The surface that the binder covered on its target, a DUF3301 domain-containing protein from a Cellvibrionales bacterium, was a long N-terminal helical stretch, rich in leucines and aromatic residues and turning polar at its far end, together with a nearby loop. The starting design was an 86-residue minibinder that laid two helices along it. All structures and binding changes here came from computer prediction, and none was measured in the lab.

Target sequence: MSLSIYHILFLSLGLLLGWYFFSELKVRELTLQAARKHCQLMQVQLLDQSVGLYRVWFKRGADKRLHWWRNYQFEFTSTGEERYQGFIIVLGNRVESIDLGVHKFPDQEN

Starting binder: SEEEERIEREQERLFRENVRLFGEMLEVMGEILGLDREIRRLAKKGDSEEIRREIRRLRREIRRLHRRGMRFFKQFMINTIIILAL

Backbone model:
Amino acid sequence: MSLSIYHILFLSLGLLLGWYFFSELKVRELTLQAARKHCQLMQVQLLDQSVGLYRVWFKRGADKRLHWWRNYQFEFTSTGEERYQGFIIVLGNRVESIDLGVHKFPDQEN
Amino acid sequence: SEEEERIEREQERLFRENVRLFGEMLEVMGEILGLDREIRRLAKKGDSEEIRREIRRLRREIRRLHRRGMRFFKQFMINTIIILAL
Repeated sequence: MSLSIYHILFLSLGLLLGWYFFSELKVRELTLQAARKHCQLMQVQLLDQSVGLYRVWFKRGADKRLHWWRNYQFEFTSTGEERYQGFIIVLGNRVESIDLGVHKFPDQEN
Repeated sequence: SEEEERIEREQERLFRENVRLFGEMLEVMGEILGLDREIRRLAKKGDSEEIRREIRRLRREIRRLHRRGMRFFKQFMINTIIILAL
């Protein structure tokens, strides 16, 4: 076939959509496993059995290259009566840090 | 020429396959999102052993669907490379 602009756009859309969705799902599963393990170590219960993507940006790593920085939020409980928030920072496909936030000193400036 | 016509037919065949694969990828995406909503719904109902067991089952299904979707996407990528190389 003669490749028109519409063929190129469709192929590009398919590549971008597939890469975005299926790559994101793998990182989400990694993050969820890390959250579950950390909650188990801290003797708290992970609520909703899920993590949500809270923030995304590029960040320069120690190798001076840009990486996807992803901050995931999850909720947990220690008593079963209240919900607390925790955060997981992921750079690329590696978990960088986990913060349970149980001391309640979040800088939430808007 | 005859060879140019054969190449064009192969490109068209691969492109039609990619249209089909795109639809399959969207279906898998929708199923995964639906199961994710169901997990959140079940988690809000309580924290019984039956609920935990069902959530584990749903997560296993999500992993299976993810693998299937990745197979469709990989074939989509391969077909795209061949289309552009021809």

Each trial applied script-chosen mutations to the best binder so far, called the baseline, and was judged against it. Mutations always refer to the binder.

## Trial 1: I55M/R59K

On the binder's second helix, I55 rested against target Q49, while R59 touched target L32 and Q49, hydrogen-bonded to the latter's backbone and sat near the like-charged target R36. With I55M/R59K, the binder was predicted to bind about as well as the baseline, which stayed in place. The pose shifted: M55 grazed target Q73, and K59 hydrogen-bonded to it and lay along target S50, V51 and G52. Binder V28 and I32 lost their hydrophobic contacts, perhaps offsetting these gains.

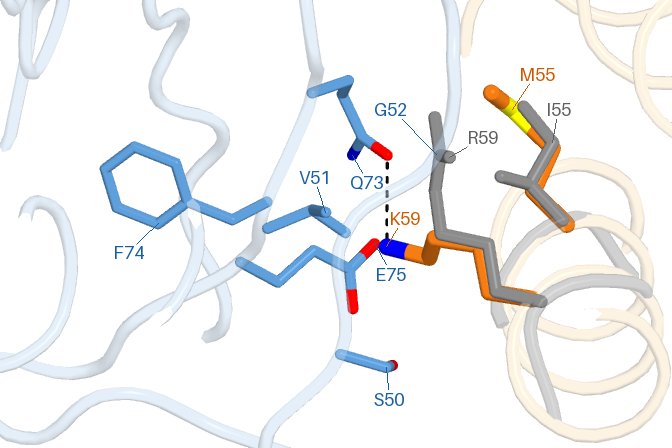
I55M/R59K near target S50, V51, G52 and Q73, with the old binder laid onto the new pose, old side chains gray, new ones orange and target residues blue. Each close-up shows one of several predicted models, with close polar atoms joined by dashes; the text goes by what most predictions agree on, which may be fewer bonds.

## Trial 2: F73H/F76V

Binder F73 covered target L15, G18, W19 and F22, and binder F76 covered target F10, L11, G14 and L15. With F73H/F76V made, binding was expected to be better, and this became the baseline. H73 still met target L15, G18 and W19 and added hydrogen bonds to the backbone of L15 and W19, while V76 touched only target L15. Smaller side chains may have let the helices settle together, though neither mutation was tested alone.

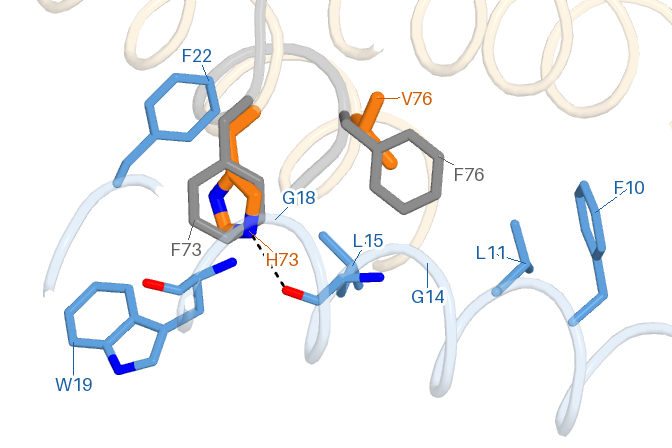
F73H/F76V beside target F10, L11, L15, G18 and W19.

## Trial 3: H66I/M70F

Binder H66 touched target F22 and L25 and hydrogen-bonded to the former's backbone, and binder M70 also leaned on target F22. The predicted effect of H66I/M70F on binding was positive, and both were kept. I66 lay against target L25 and K26, and F70 spanned target W19, F22 and K26. Broader burial of aromatic rings and the lysine's aliphatic stem probably outweighed the lost hydrogen bonding.

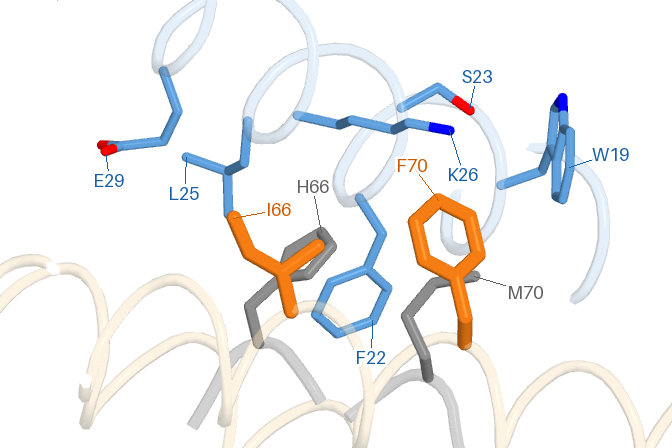
H66I/M70F among target W19, F22, L25 and K26.

## Trial 4: D36N/R40K

On the binder's first helix, D36 formed a salt bridge with target R28, and R40 had no consistent partner. Against the baseline, D36N/R40K was modelled as stronger and was carried forward. N36 only brushed target E29, as K40 did target D48. Removing a negative charge near that glutamate might have helped, but such faint contacts do not explain the gain.

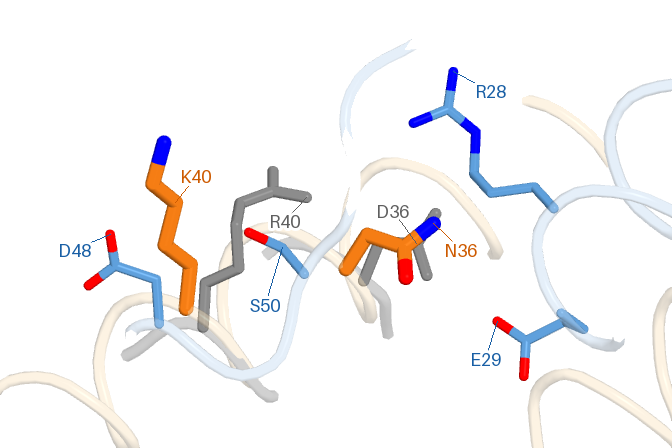
D36N/R40K with target R28, E29, D48 and S50.

## Trial 5: I62N/G69M

Binder I62 sat against target E29, and binder G69 lay just within reach of target F22. Given I62N/G69M, the model expected greatly diminished binding, and the pair was dropped. No reliable pose emerged. Methionine may have been too large for the space beside the glycine, or asparagine may have cost packing and helix stability.

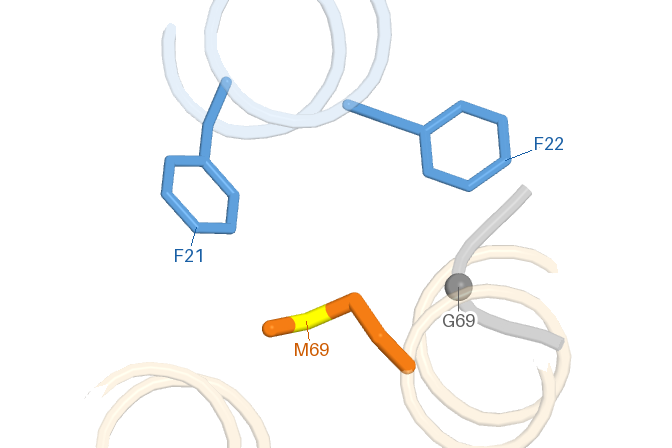
G69M next to target F21 and F22.

## Trial 6: R59L/M77L

Binder R59 now made a salt bridge with target E29, touched target L32 and hydrogen-bonded to the backbone of target Q49. Binder M77 skimmed target L15. Swapping in R59L/M77L left a far weaker predicted binder, so the baseline stood. The variant could not be placed with confidence. Leucine can make neither of arginine's polar interactions, a plausible cause, although M77L may have contributed.

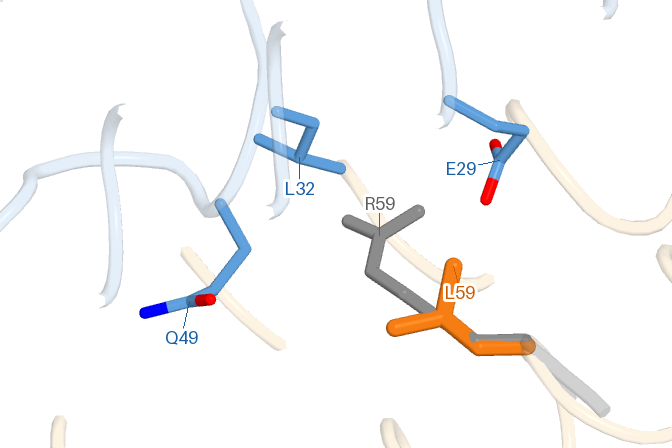
R59L near target E29, L32 and Q49, with the variant laid onto the earlier design's pose.

## Trial 7: M29Y/L33N

Binder M29 contacted target F21 and F22, whereas binder L33 had no lasting contact. Carrying M29Y/L33N, the binder was predicted to hold the target more tightly and became the baseline. Y29 lay across target F21 and L25, and N33 remained unengaged. The ring may have suited that hydrophobic patch better, and a polar residue may have suited the free position, but their shares are unknown.

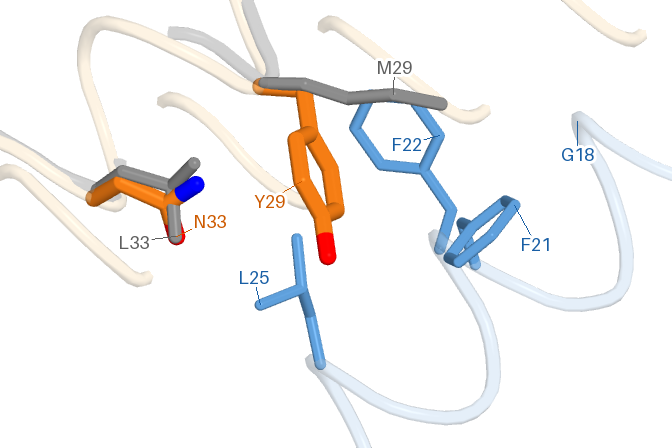
M29Y/L33N with target G18, F21, F22 and L25.

## Trial 8: I55T/G69A

Binder I55 and G69 made only glancing contact with target Q49 and F22, respectively. With I55T/G69A made, binding was expected to be comparable, and neither was kept. T55 had no steady partner, A69 nestled against target F22, and binder M25 lost target G18. There was apparently room for a methyl group at binder position 69.

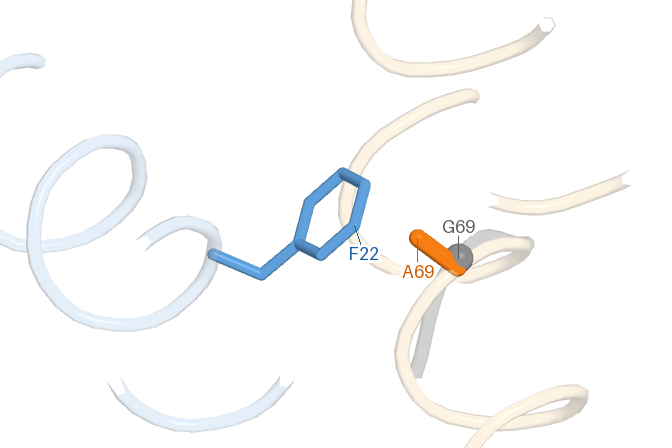
G69A beside target F22.

## Trial 9: E12D/V19G

Binder E12 touched target M1, and binder V19 touched target F10. The computed effect of E12D/V19G was neutral, leaving the baseline unchanged. D12 still reached target M1, while G19 lost its partner and binder M77 slipped off target L15. The valine contact therefore seemed dispensable, perhaps because binder F15 and F22 also covered target F10.

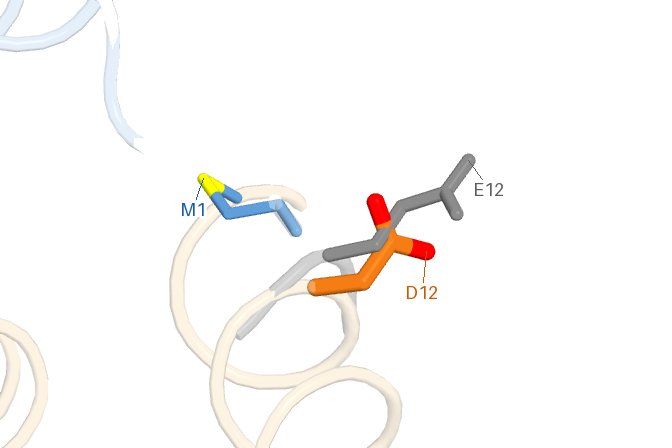
E12D beside target M1.

## Trial 10: V19L/G69A

In the baseline, binder V19 met target F10 and binder G69 grazed target F22. Against it, V19L/G69A was predicted to be equivalent and was not adopted. L19 kept the same partner, and A69 again pressed on target F22. Binder L84 gained target I8 while binder M25 lost target G18, which suggests an even trade.

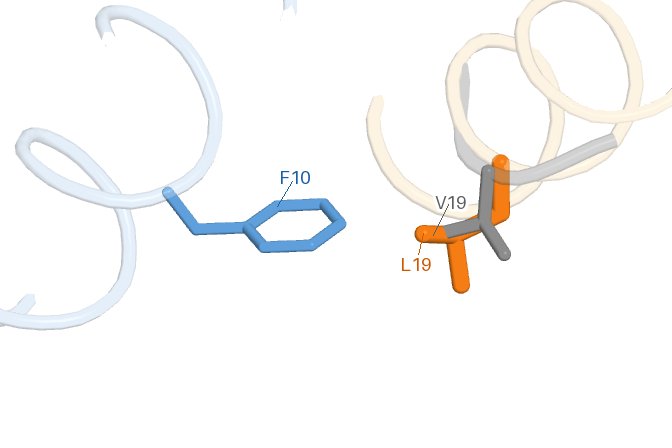
V19L beside target F10.

## Trial 11: I39T/R63Y

Binder I39 lightly touched target D48 and Q49, as binder R63 did target E29. Given I39T/R63Y, the model expected essentially unaltered binding, and the baseline stayed. T39 kept the same faint contacts, and Y63 rested more fully on target E29. Both positions were probably too peripheral for these changes to matter.

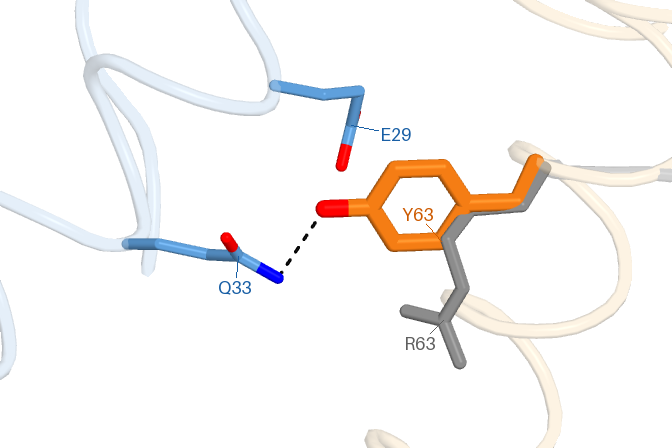
R63Y near target E29 and Q33.

## Trial 12: V28N/N36F

Binder V28 leaned on target F22, and binder N36 brushed target E29. Swapping in V28N/N36F left an equally good predicted binder, which was set aside. N28 still met target F22, and F36 lay against target R28. Binder R63 gained a salt bridge to target E29, but binder I62 lost that glutamate and binder R59 lost target L32, so the changes may have cancelled.

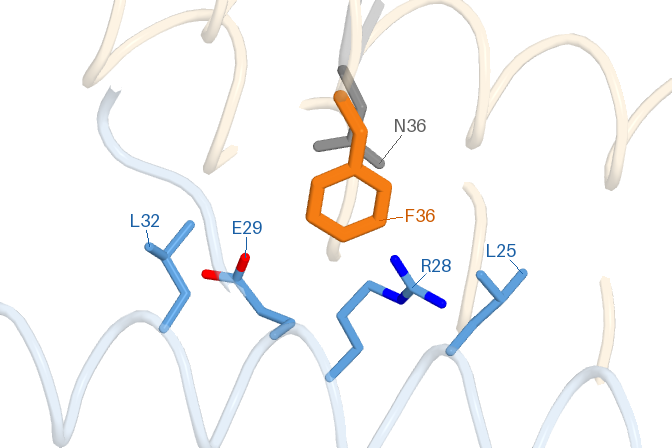
N36F among target L25, R28, E29 and L32.

## Trial 13: M25I/H73W

Binder M25 covered target G18 and F22. Binder H73 contacted target L15, G18 and W19 and hydrogen-bonded to the leucine's backbone. With M25I/H73W, the binder was predicted to bind far more loosely and was discarded. There was no trustworthy pose to inspect. Both positions faced target G18, where the absent side chain allows a close approach, so bulky tryptophan or branched isoleucine may have spoiled the fit.

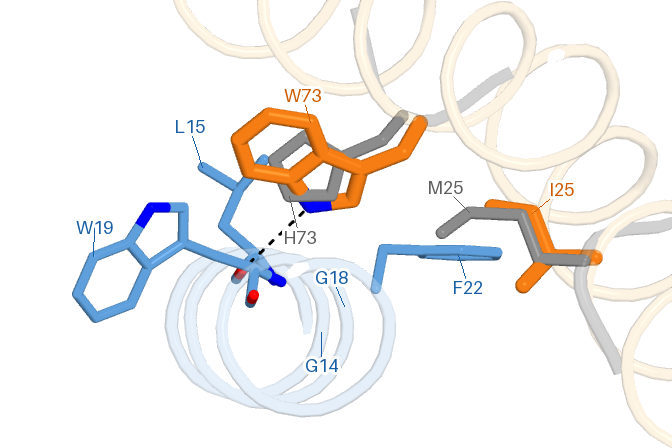
M25I/H73W around target L15, G18, W19 and F22.

## Trial 14: K40M/F70Y

Binder K40 by now rested on target D48, and binder F70 spanned target W19, F22 and K26. With K40M/F70Y made, binding was expected to be poorer, and the baseline held. M40 moved to target S50. Y70 hydrogen-bonded to target S23 and the backbone of target F22 and S23, but lost target W19. The new bonds may not have repaid the loss of aromatic contact, or of a positive charge beside the aspartate.

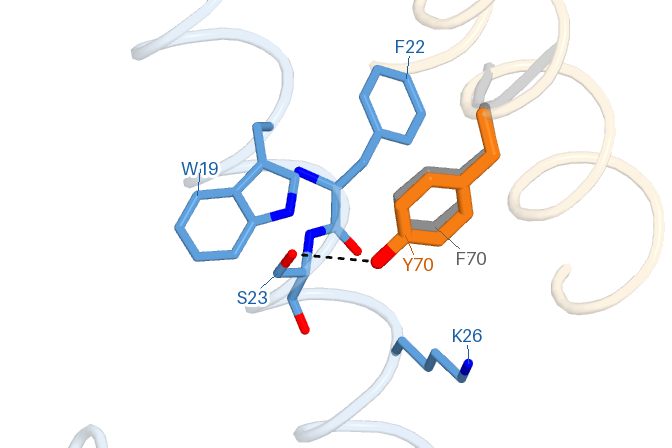
F70Y among target W19, F22, S23 and K26.

## Trial 15: Q11M/N18K

Binder Q11 touched target M1, and binder N18 touched target L11. Given Q11M/N18K, the model expected sharply diminished binding, and both were rejected. No dependable pose was found. A charged lysine against the target's leucine could be costly to bury, though an effect of Q11M cannot be excluded.

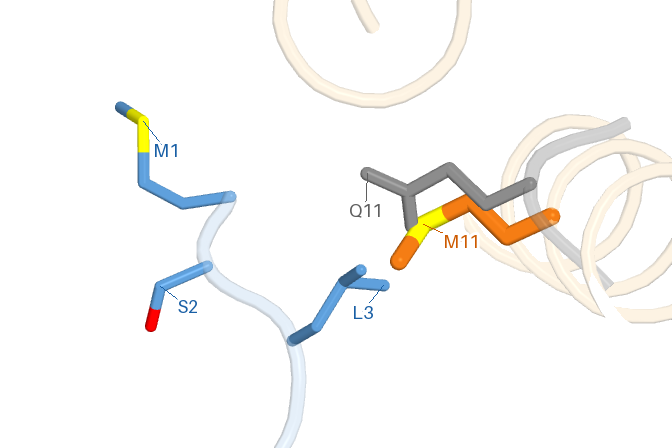
Q11M near target M1, S2 and L3.

## Trial 16: E8Q/N18L

Binder E8 lay against target M1, their backbones joined by a hydrogen bond, and binder N18 met target L11. Swapping in E8Q/N18L left a binder predicted to be about as good, so the baseline remained. Q8 kept only the backbone bond, which needs no particular side chain, and L18 stayed on target L11. Binder position 18 apparently did not need its amide.

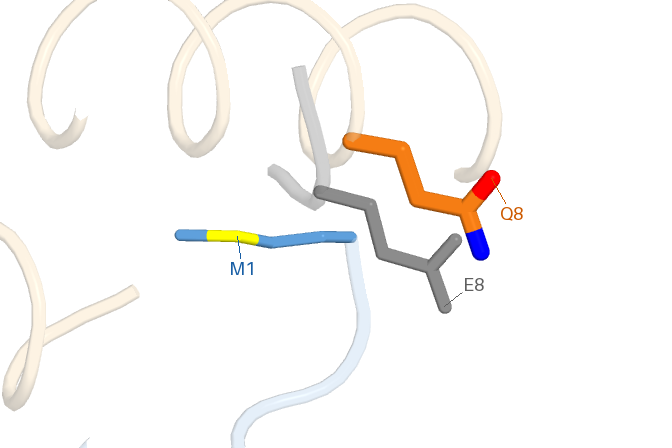
E8Q beside target M1.

## Trial 17: N18M/V28N

Binder N18 and V28 contacted target L11 and F22, respectively. Against the baseline, N18M/V28N was computed to be equivalent and was not retained. M18 held target L11, while N28 only skimmed target F22. Binder F22 gained target L15, but binder Q11 and T80 lost their contacts. Again, an uncharged replacement seemed acceptable at binder position 18.

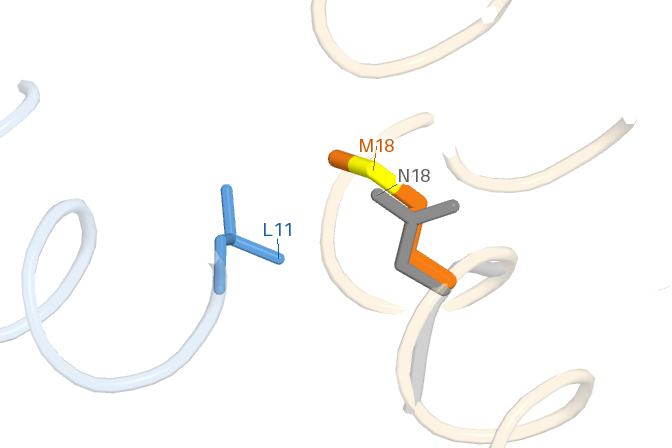
N18M beside target L11.

## Trial 18: G69A/I83F

Binder G69 grazed target F22, and binder I83 rested on target L3. The predicted effect of G69A/I83F was strongly negative, and the pair was dropped. A69 met target F22, F83 turned to target H7 and L11, and binder E8 and Q11 lost their hold on target M1. Since G69A had been tolerated in other pairs, I83F was the likelier cause, its ring perhaps displacing the target's N-terminus.

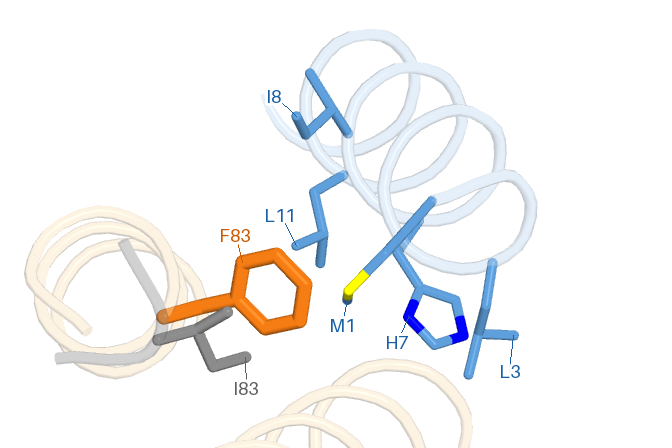
I83F among target M1, L3, H7, I8 and L11.

## The final design

The best design was the one from trial 7, carrying M29Y/L33N/D36N/R40K/H66I/M70F/F73H/F76V. It was predicted to bind far better than the start, with a confidently modelled interface.

Final binder: SEEEERIEREQERLFRENVRLFGEMLEVYGEINGLNREIKRLAKKGDSEEIRREIRRLRREIRRLIRRGFRFHKQVMINTIIILAL

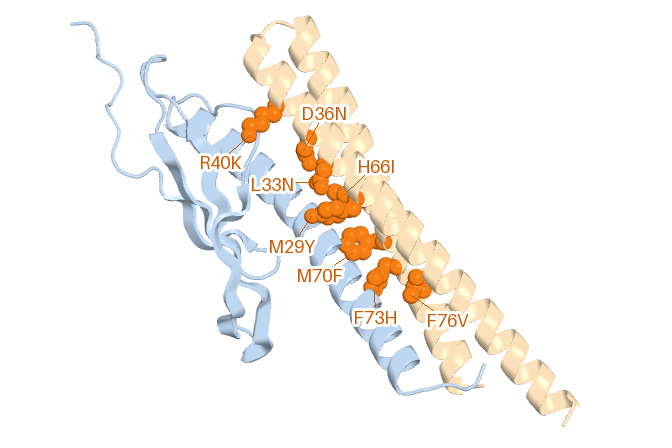
The whole final complex, with the target pale blue, the binder pale orange and side chains that differ from the start as orange spheres.

Along the target's helix, the predictions favored close, mostly hydrophobic packing. Binder Y29, I66 and F70 covered the patch formed by target W19, F21, F22, L25 and K26. Near target L15 and G18, moderate size was preferred: a hydrogen-bonding histidine at binder position 73 and valine at 76, alongside the flexible M25. Binder F15 and F22, never mutated, covered target F10 and its neighbours, while binder E8, Q11, E12 and I83 held the target's N-terminus. At the polar end, the favored binders had a positive residue at 59, lysine at 40 and an uncharged residue at 36. Binder positions 19, 28, 39, 55 and 63 tolerated the changes tried, and 18 accepted uncharged side chains.

Because mutations came in pairs, warnings about single positions remain inferences. The predictions argued against large side chains at binder positions 69 and 83, tryptophan at 73 with isoleucine at 25, lysine at 18, asparagine at 62, leucine in place of the charge at 59, and tyrosine at 70 combined with loss of the lysine at 40.